Designing a minibinder against lamin tail domain-containing protein 1

Let me begin with a tryptophan. It belongs to the target, and it lies in the middle of the site we are trying to cover: a broad, flat, greasy side chain that also carries one polar N-H group. Around it are small residues, a few nonpolar ones and several positive charges. The question for this talk is which binder side chains suit that neighborhood.

The target is lamin tail domain-containing protein 1 from Neognathae, a large group of birds, and the sequence may be only one domain of it. The binder is an 81-residue minibinder whose two helices, joined by a loop, make the contacts. Nothing shown here has been made or tested in a laboratory: the structures and the binding effects alike are computed.

Target sequence: MENHGRTRSAYEGYQKSASSAIGNLKIAEIDPGGHFVKILNCAPEKEESIGDYLLKQDVQGQLVAVFRFPPETRMGPDSTVTVWAADATVLHKSPSDFLCKDLERFRTTLDCATILCEPSGQAVAWYTPLYWNRRQGWVAKEESEKS
Starting binder sequence: NEKIEKIKKKIKKLKKIFKKLWKMHLKIAKKMSELDEDDEEMERKYEKQLLKLNKMMFKVYRKIDKAQEELKKAKEEAAAQ

In silico complex, binder last:
């Protein structure tokens, strides 16, 4: 079944999300296990600068995570970058991989907004999870790393 | 000082709206989580409501950002005399 944008299947649970953006930079995905956040440049022909942008998580008005992109970070057209949490075991060797070393896992609870901000502090992308979890698929996903 | 207080009141009002939108979002998200596993019609209906709330929350969040910038500037002007 290819018509779902969900990352999980097989009744282990899945999570849908709502993502809004002002410009070309969008929060495309947050790993259900909290291991990464993916940012997408939706522009088909335009490179975007994301240097000094802030990736934030906010729970009920309380800032709980902040990551700042290095100053000279650029994203080609239709490209993605991945910000990894410290608990991730993936090798971070590509120029599109970034490590949020002070954060074990990104928050995935329904009361958490994930926000991308320009260096000025102005929010340009907004992400909230939609929640459908009948079988706690997060536990199964974390264990599947070894497969 | 009067300008600063007007902006503070605006921010407080916007934060109340934001909190109400979050409460609505969480209520609908909980209803969505309680759906039968194959109830695609209700899933689509709740998804549409949550998408509308997401857009509204983002707009209010940005209005709060803008009002906070206005407050910062007003405080700098008052301090500069």

Our tryptophan is Trp126 of the target. In the starting design, four binder residues lie against it: Phe18 from helix 1, and Met57, Phe58 and Tyr61 from helix 2. Phe58 is the busiest, also touching target residues Ser20, Ala21, Ile22, Ala123, Val124 and Ala125. Trp22 and Leu26 cover the target around Leu110 and Asp111, while Glu43 and Glu47 pair with the positive charge of Lys16. At each step, mutations go into the working design, and the result replaces it only if it ranks higher.

Step 1 is F58Y + Y61W, two aromatic swaps on helix 2. Phe58 has the wide set of contacts just described, and Tyr61 touches the target's Ile115, Ala123 and Trp126. The pair is predicted to diminish binding by a large margin, so the working design stands. The model no longer places this binder reliably, which leaves no new contacts to interpret. One possible reason is that tyrosine brings a polar hydroxyl into Phe58's mostly nonpolar surroundings, but the two changes can't be separated.

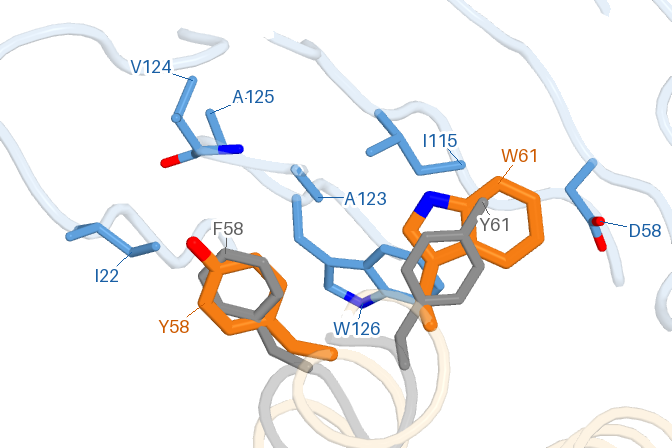
Binder mutations F58Y and Y61W near target residues Ile115, Ala123 and Trp126, with the old side chains in gray, the new ones in orange and the target in blue. In every panel, a dashed line is a polar contact in that particular model; the description keeps to bonds found in a majority of the models.

Step 2 combines S33E + E37D + L50Q + Y61W. Ser33 lies against the target's Tyr131, Glu37 in the loop grazes Tyr11 and Arg135, Leu50 covers Leu130, and Tyr61 is as before. This version ranks lower and is set aside. Trp61 now meets Asp58, Ile115 and Trp126 but leaves Ala123. Gln50 stays on Leu130 and hydrogen-bonds to its backbone, Glu33 only skims Tyr131, Trp132 and Arg134, and Asp37 has no lasting contact. Polar glutamine may be a poorer match than leucine for Leu130, though any of the four could be responsible.

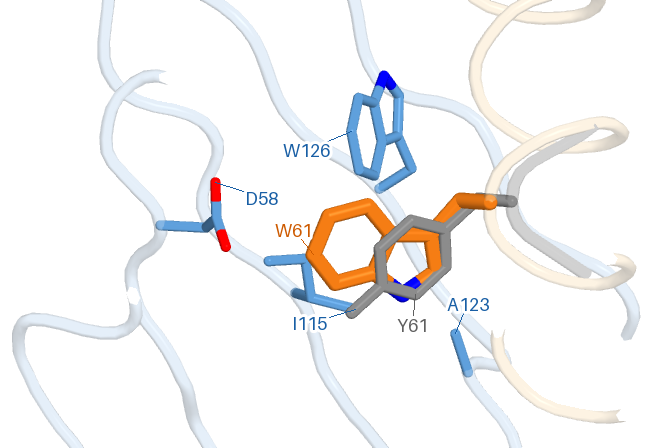
Binder mutation Y61W beside target residues Asp58, Ile115, Ala123 and Trp126.

Step 3 is A29F + L35Q + D38E + R62K. Ala29 on helix 1 sits against the target's Leu110. Leu35 and Asp38, in the loop, touch nothing consistently. Arg62 lies along Ile22 and Gln122 and hydrogen-bonds to the backbone of Ala123. Predicted binding is much weaker, and the working design is unchanged. Once more the binder has no dependable placement, so contacts can't tell us why. Phenylalanine is far bulkier than alanine and may not fit at position 29, but that is only a guess among four changes.

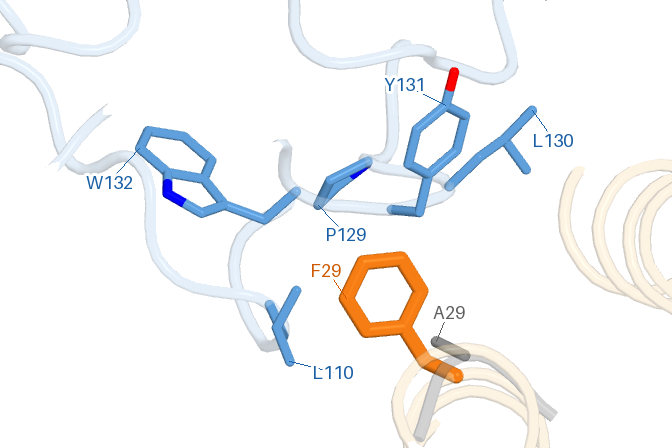
Binder mutation A29F near target residues Leu110, Pro129, Leu130, Tyr131 and Trp132.

Step 4 is a single mutation, E69I, toward the end of helix 2. Glu69 has no lasting contact with the target. With isoleucine there, the design ranks higher and becomes the working design. Ile69 just reaches the target's Ser120 and Gln122. Elsewhere Leu26 gains Gln60, Met32 gains Tyr131 and Leu51 gains Leu130, while Ala29 leaves Leu110 and Asn54 gives up hydrogen bonds to Ser20 and to Ala18's backbone. A nonpolar side chain probably suits this edge better than a charged one, although such light contact explains only part of the gain.

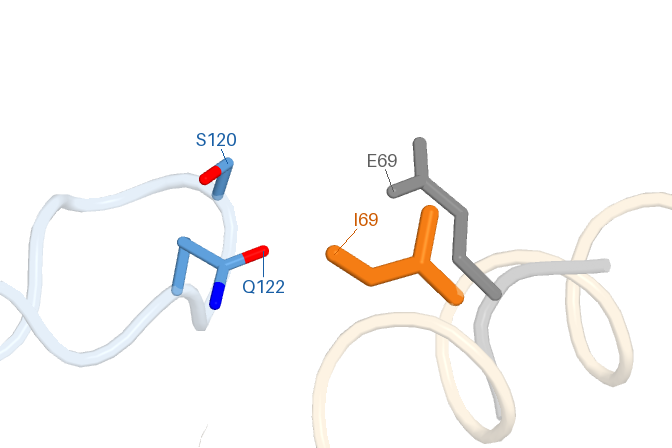
Binder mutation E69I beside target residues Ser120 and Gln122.

Step 5 pairs M57E + E70Q. Met57 rests on Trp126; Glu70 touches nothing on the target. The result ranks level with the working design, which therefore stays. Glu57 keeps its place against Trp126 and adds a hydrogen bond to it, while Gln70 remains without a partner. Asn54 loses its own hydrogen bond to Trp126 but regains one to the backbone of Ala18. The likely reading is an even trade, with one polar contact to the tryptophan replacing another.

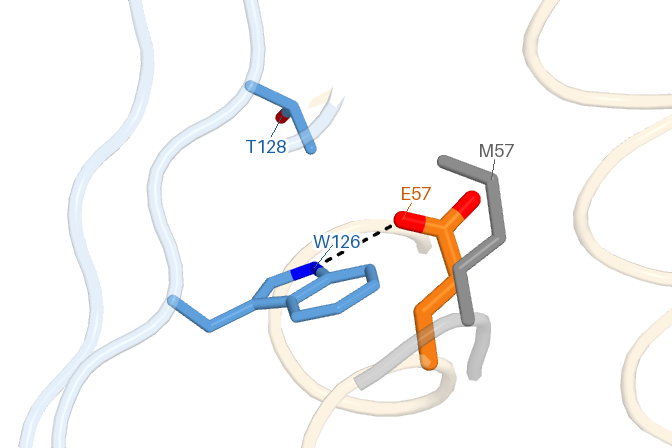
Binder mutation M57E beside target residues Trp126 and Thr128.

Step 6 reverses a charge with E43K. In the working design, Glu43 on helix 2 hydrogen-bonds to the target's Tyr131. The lysine version ranks lower and is not kept. Lys43 finds no steady partner, and Leu51 drops its contact with Leu130. Because this mutation stands alone, the loss can be assigned to it. The target has two positive residues close by, Arg134 and Arg135, so a positive side chain is probably unwelcome here.

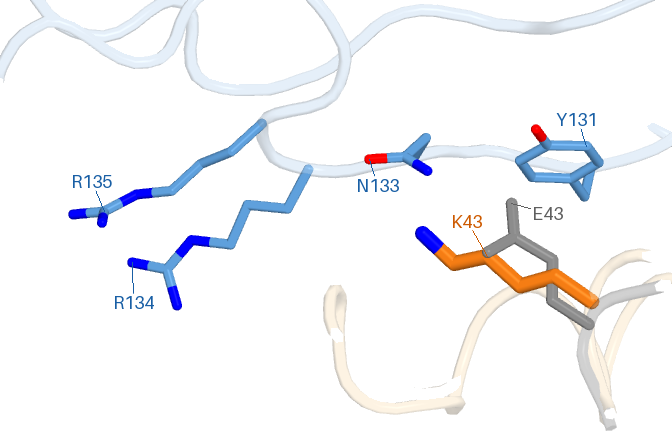
Binder mutation E43K near target residues Tyr131, Asn133, Arg134 and Arg135.

Step 7 is S33E + M57Q. Ser33 now only brushes the target's Arg134, and Met57 still covers Trp126. Together the mutations are predicted to boost binding, and they are carried forward. Glu33 comes near Leu110 and Arg134, and Gln57 stays on Trp126. His25 gains a hydrogen bond to the backbone of Pro129, and Asn54 gains one to Ser20. A negative side chain near Arg134 is a sensible match, but the step doesn't show which mutation matters more.

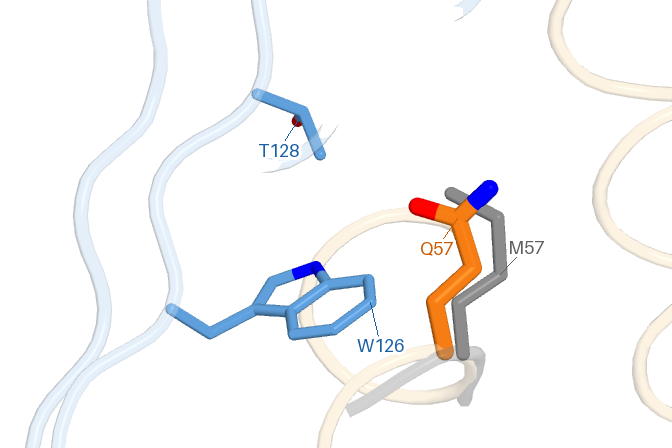
Binder mutation M57Q beside target residues Trp126 and Thr128.

Step 8 brings four mutations: E37D + N54S + D65T + K72R. Glu37 hydrogen-bonds to Arg135 through its backbone. Asn54 contacts Ala18, Ser20, Trp126 and Thr128. Asp65 touches Gln122 and hydrogen-bonds to the backbone of Ala123, and Lys72 reaches nothing. Predicted binding is stronger, and all four join the working design. Ser54 gives up Ala18 and Ser20 but keeps hydrogen bonds to Trp126 and Thr128. Thr65 hydrogen-bonds to Gln122 and still to Ala123's backbone, Asp37 grazes Arg8 and Arg135, and Arg72 gains a hydrogen bond to the backbone of Ser120. That last contact may help, but credit belongs to the group.

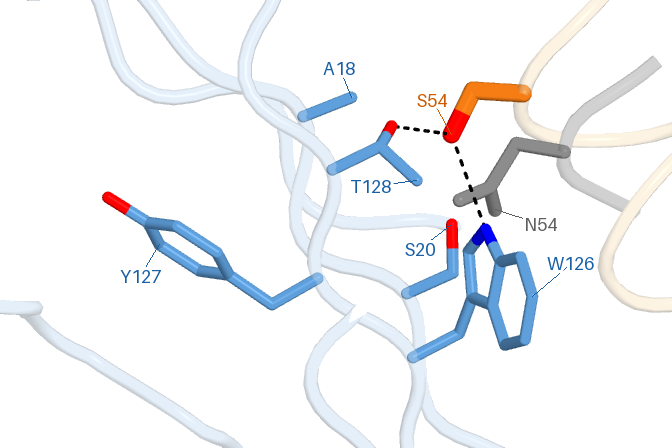
Binder mutation N54S among target residues Ala18, Ser20, Trp126, Tyr127 and Thr128.

Step 9 tries E34R on helix 1, where Glu34 has no lasting contact with the target. The outcome is a tie, and the working design stays put. Arg34 finds no steady partner either. Even a full reversal of charge seems to matter little at a position this detached from the target.

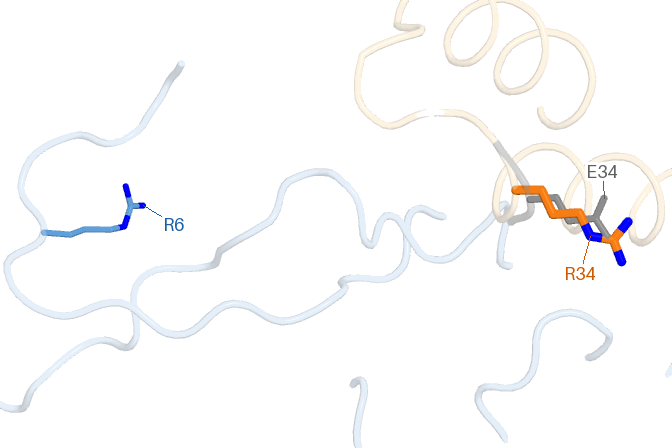
Binder mutation E34R near target residue Arg6.

Step 10 returns to the end of helix 2 with I69V. Ile69 now lies firmly against Ser120 and Gln122. Shortening it makes no real difference to the ranking, and isoleucine is retained. Val69 holds on to Ser120 and lets go of Gln122, which Thr65 and the backbone of Lys66 pick up instead. Both side chains are nonpolar and similar in size, which probably accounts for the tie.

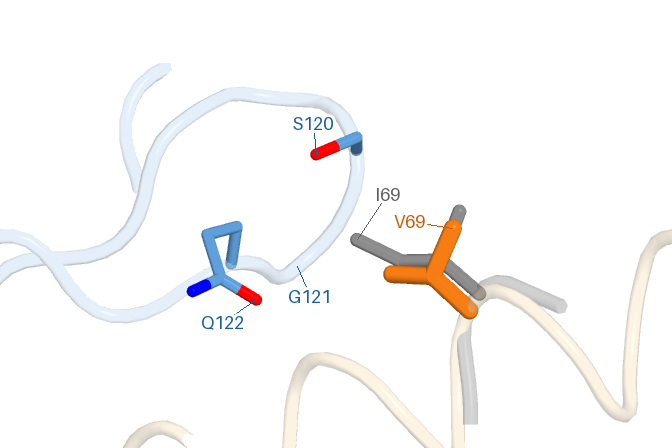
Binder mutation I69V beside target residues Ser120, Gly121 and Gln122.

Step 11 is E33K + F58A. Glu33 lies against Arg134, and Phe58 still has its seven target neighbors, from Ser20 to Ile22 and from Ala123 to Trp126. The double mutant ranks lower, so neither change is adopted. Ala58 keeps only Trp126, and Lys33 has no steady contact. Arg62 and Lys66 gain contacts with Gln122, evidently not enough to compensate. Lost nonpolar surface at 58 and a positive charge facing Arg134 are both plausible causes, and this step can't divide the blame.

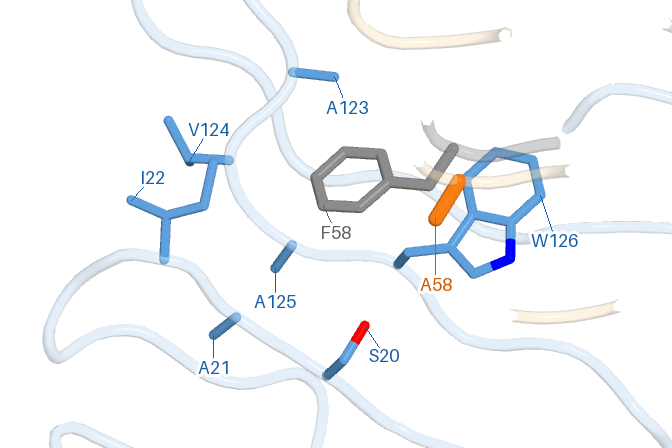
Binder mutation F58A among target residues Ser20, Ala21, Ile22, Ala123, Val124, Ala125 and Trp126.

Step 12 tests the same position alone, with F58K. Phe58 has the same seven neighbors. Predicted binding is weaker, and phenylalanine remains. Lys58 hydrogen-bonds to Ser20 and stays against Trp126, but its other contacts are gone. Ser54 also loses its hydrogen bonds to Trp126. Here the effect does belong to position 58: one new polar contact apparently can't replace a broad aromatic side chain.

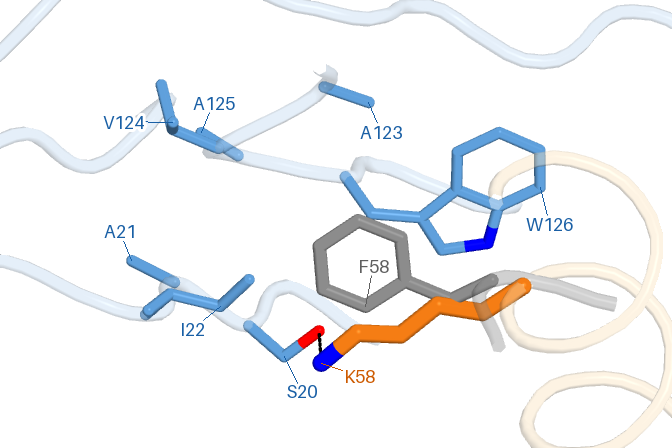
Binder mutation F58K among target residues Ser20, Ala21, Ile22, Ala123, Val124, Ala125 and Trp126.

Step 13 spreads across the interface: F18Y + M32I + Q57K + T65N. Phe18 touches Gly61 and Trp126, Met32 touches Tyr131, Gln57 covers Trp126, and Thr65 hydrogen-bonds to Gln122 and to Ala123's backbone. The combination comes out even, and the working design holds. Tyr18 adds Gln60 and a hydrogen bond to Asp58. Ile32 and Lys57 keep their old partners, while Asn65 shifts its hydrogen bond to the backbone of Gly121. Trp22 and Ser54 each lose contact with Thr128, so gains and losses may simply cancel.

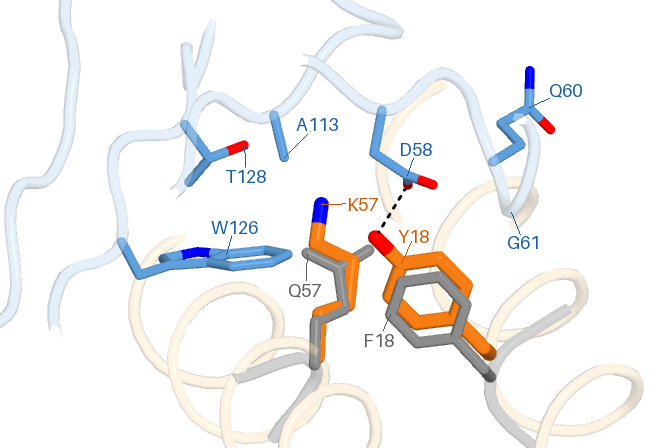
Binder mutations F18Y and Q57K near target residues Asp58, Gln60, Gly61, Ala113, Trp126 and Thr128.

Step 14 is F18L + L35A + D36K + K55E. Phe18 is as before, Leu35 and Asp36 in the loop have no lasting contact, and Lys55 grazes Ser20. Again the ranking hardly moves, and nothing is carried forward. Leu18 loses Trp126 and only skims Gly61, and Glu55 touches nothing. Residues 35 and 36 now hydrogen-bond to Arg134 through their backbones, which may offset the thinner contact at 18.

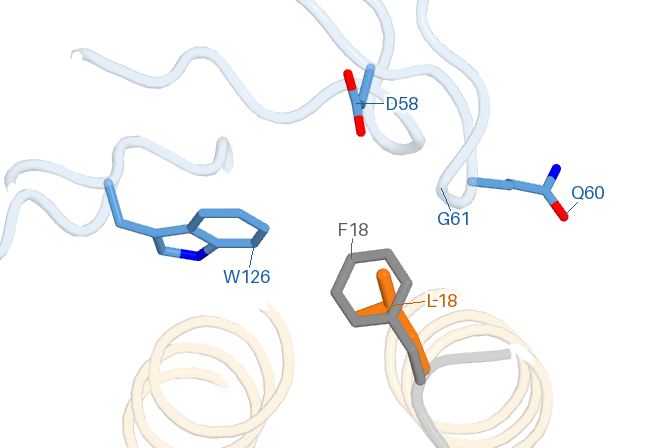
Binder mutation F18L near target residues Asp58, Gln60, Gly61 and Trp126.

Step 15 is D36A + E40R + S54L + F58L. Asp36 is free of the target, Glu40 grazes Arg135, Ser54 hydrogen-bonds to Trp126 and Thr128, and Phe58 has its usual seven neighbors. This set ranks far lower and is dropped. Leu58 keeps only Trp126, Leu54 trades its hydrogen bonds for nonpolar contact with Thr128 and Leu130, and Arg40 sits close to the like charge of Arg135. Ala36 still touches nothing. The lost aromatic surface at 58 is a likely contributor, but the share of each mutation is unknown.

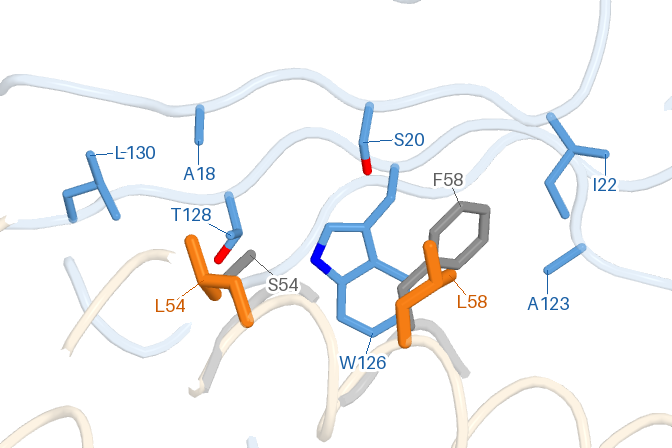
Binder mutations F58L and S54L near target residues Ala18, Ser20, Ile22, Ala123, Trp126, Thr128 and Leu130.

Step 16 is M32V + S54Q. Met32 lies on Tyr131, and Ser54 has its hydrogen bonds to Trp126 and Thr128. The ranking is about equal, and the working design is left as it was. Val32 stays on Tyr131. Gln54 hydrogen-bonds to Ser20 and to the backbone of Ala18 while resting on Ala18, Trp126 and Thr128. It appears that polar side chains of different lengths can each find partners here.

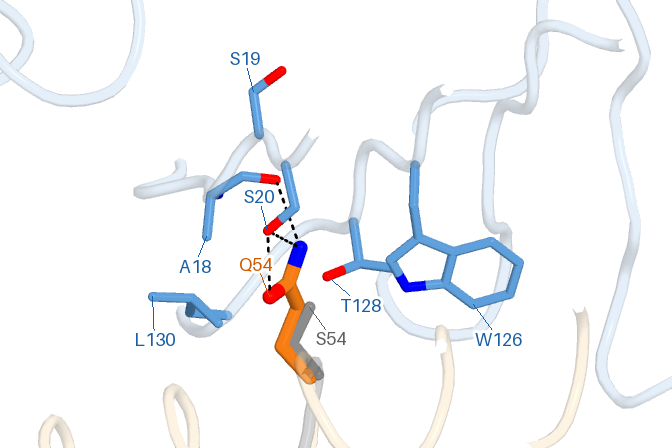
Binder mutation S54Q among target residues Ala18, Ser19, Ser20, Trp126, Thr128 and Leu130.

So the best design overall is the one formed at step 8. It carries S33E + E37D + N54S + M57Q + D65T + E69I + K72R and ranks far higher than the starting design.

Final binder sequence: NEKIEKIKKKIKKLKKIFKKLWKMHLKIAKKMEELDDDDEEMERKYEKQLLKLSKMQFKVYRKITKAQIELRKAKEEAAAQ

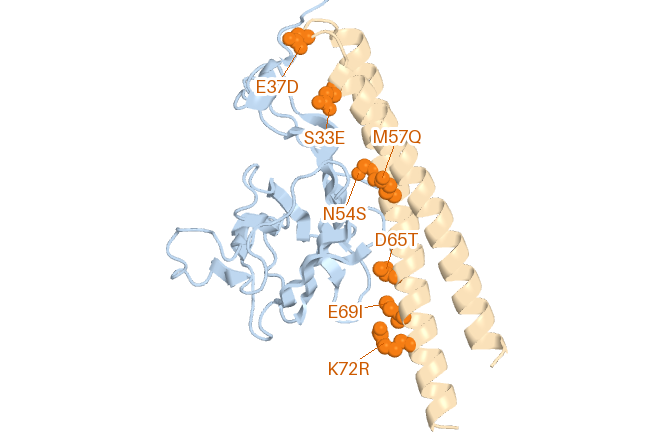
The whole final complex, with the target in pale blue, the binder in pale orange and the side chains that differ from the start shown as orange spheres.

What does this target want from a binder? The predictions favor, above all, a phenylalanine at binder position 58, spread over Trp126 and the small and nonpolar residues beside it. Lysine alone weakens predicted binding there, and tyrosine, alanine and leucine all appear in sets that rank lower. Tyr61 looks worth keeping, since both sets containing tryptophan do worse, though it is never tested by itself.

Around that center, position 57 tolerates several side chains against Trp126, and position 18 accepts tyrosine or leucine within mixed sets. Position 54 seems to prefer a polar residue: serine and glutamine both hold up, while leucine appears only in a set that fares badly. At position 69, a modest nonpolar side chain, isoleucine or valine, suits the edge formed by Ser120 and Gln122.

Charge matters where the target is positive. Glutamate at 43 is favored over lysine near Tyr131 and Arg135, and the evidence leans toward glutamate at 33, facing Arg134, though less cleanly. What the predictions advise against is adding positive charge close to those arginines, or trimming the aromatic surface over Trp126. Bulk at position 29 is a risk too, but a tentative one, because it was only seen alongside other mutations.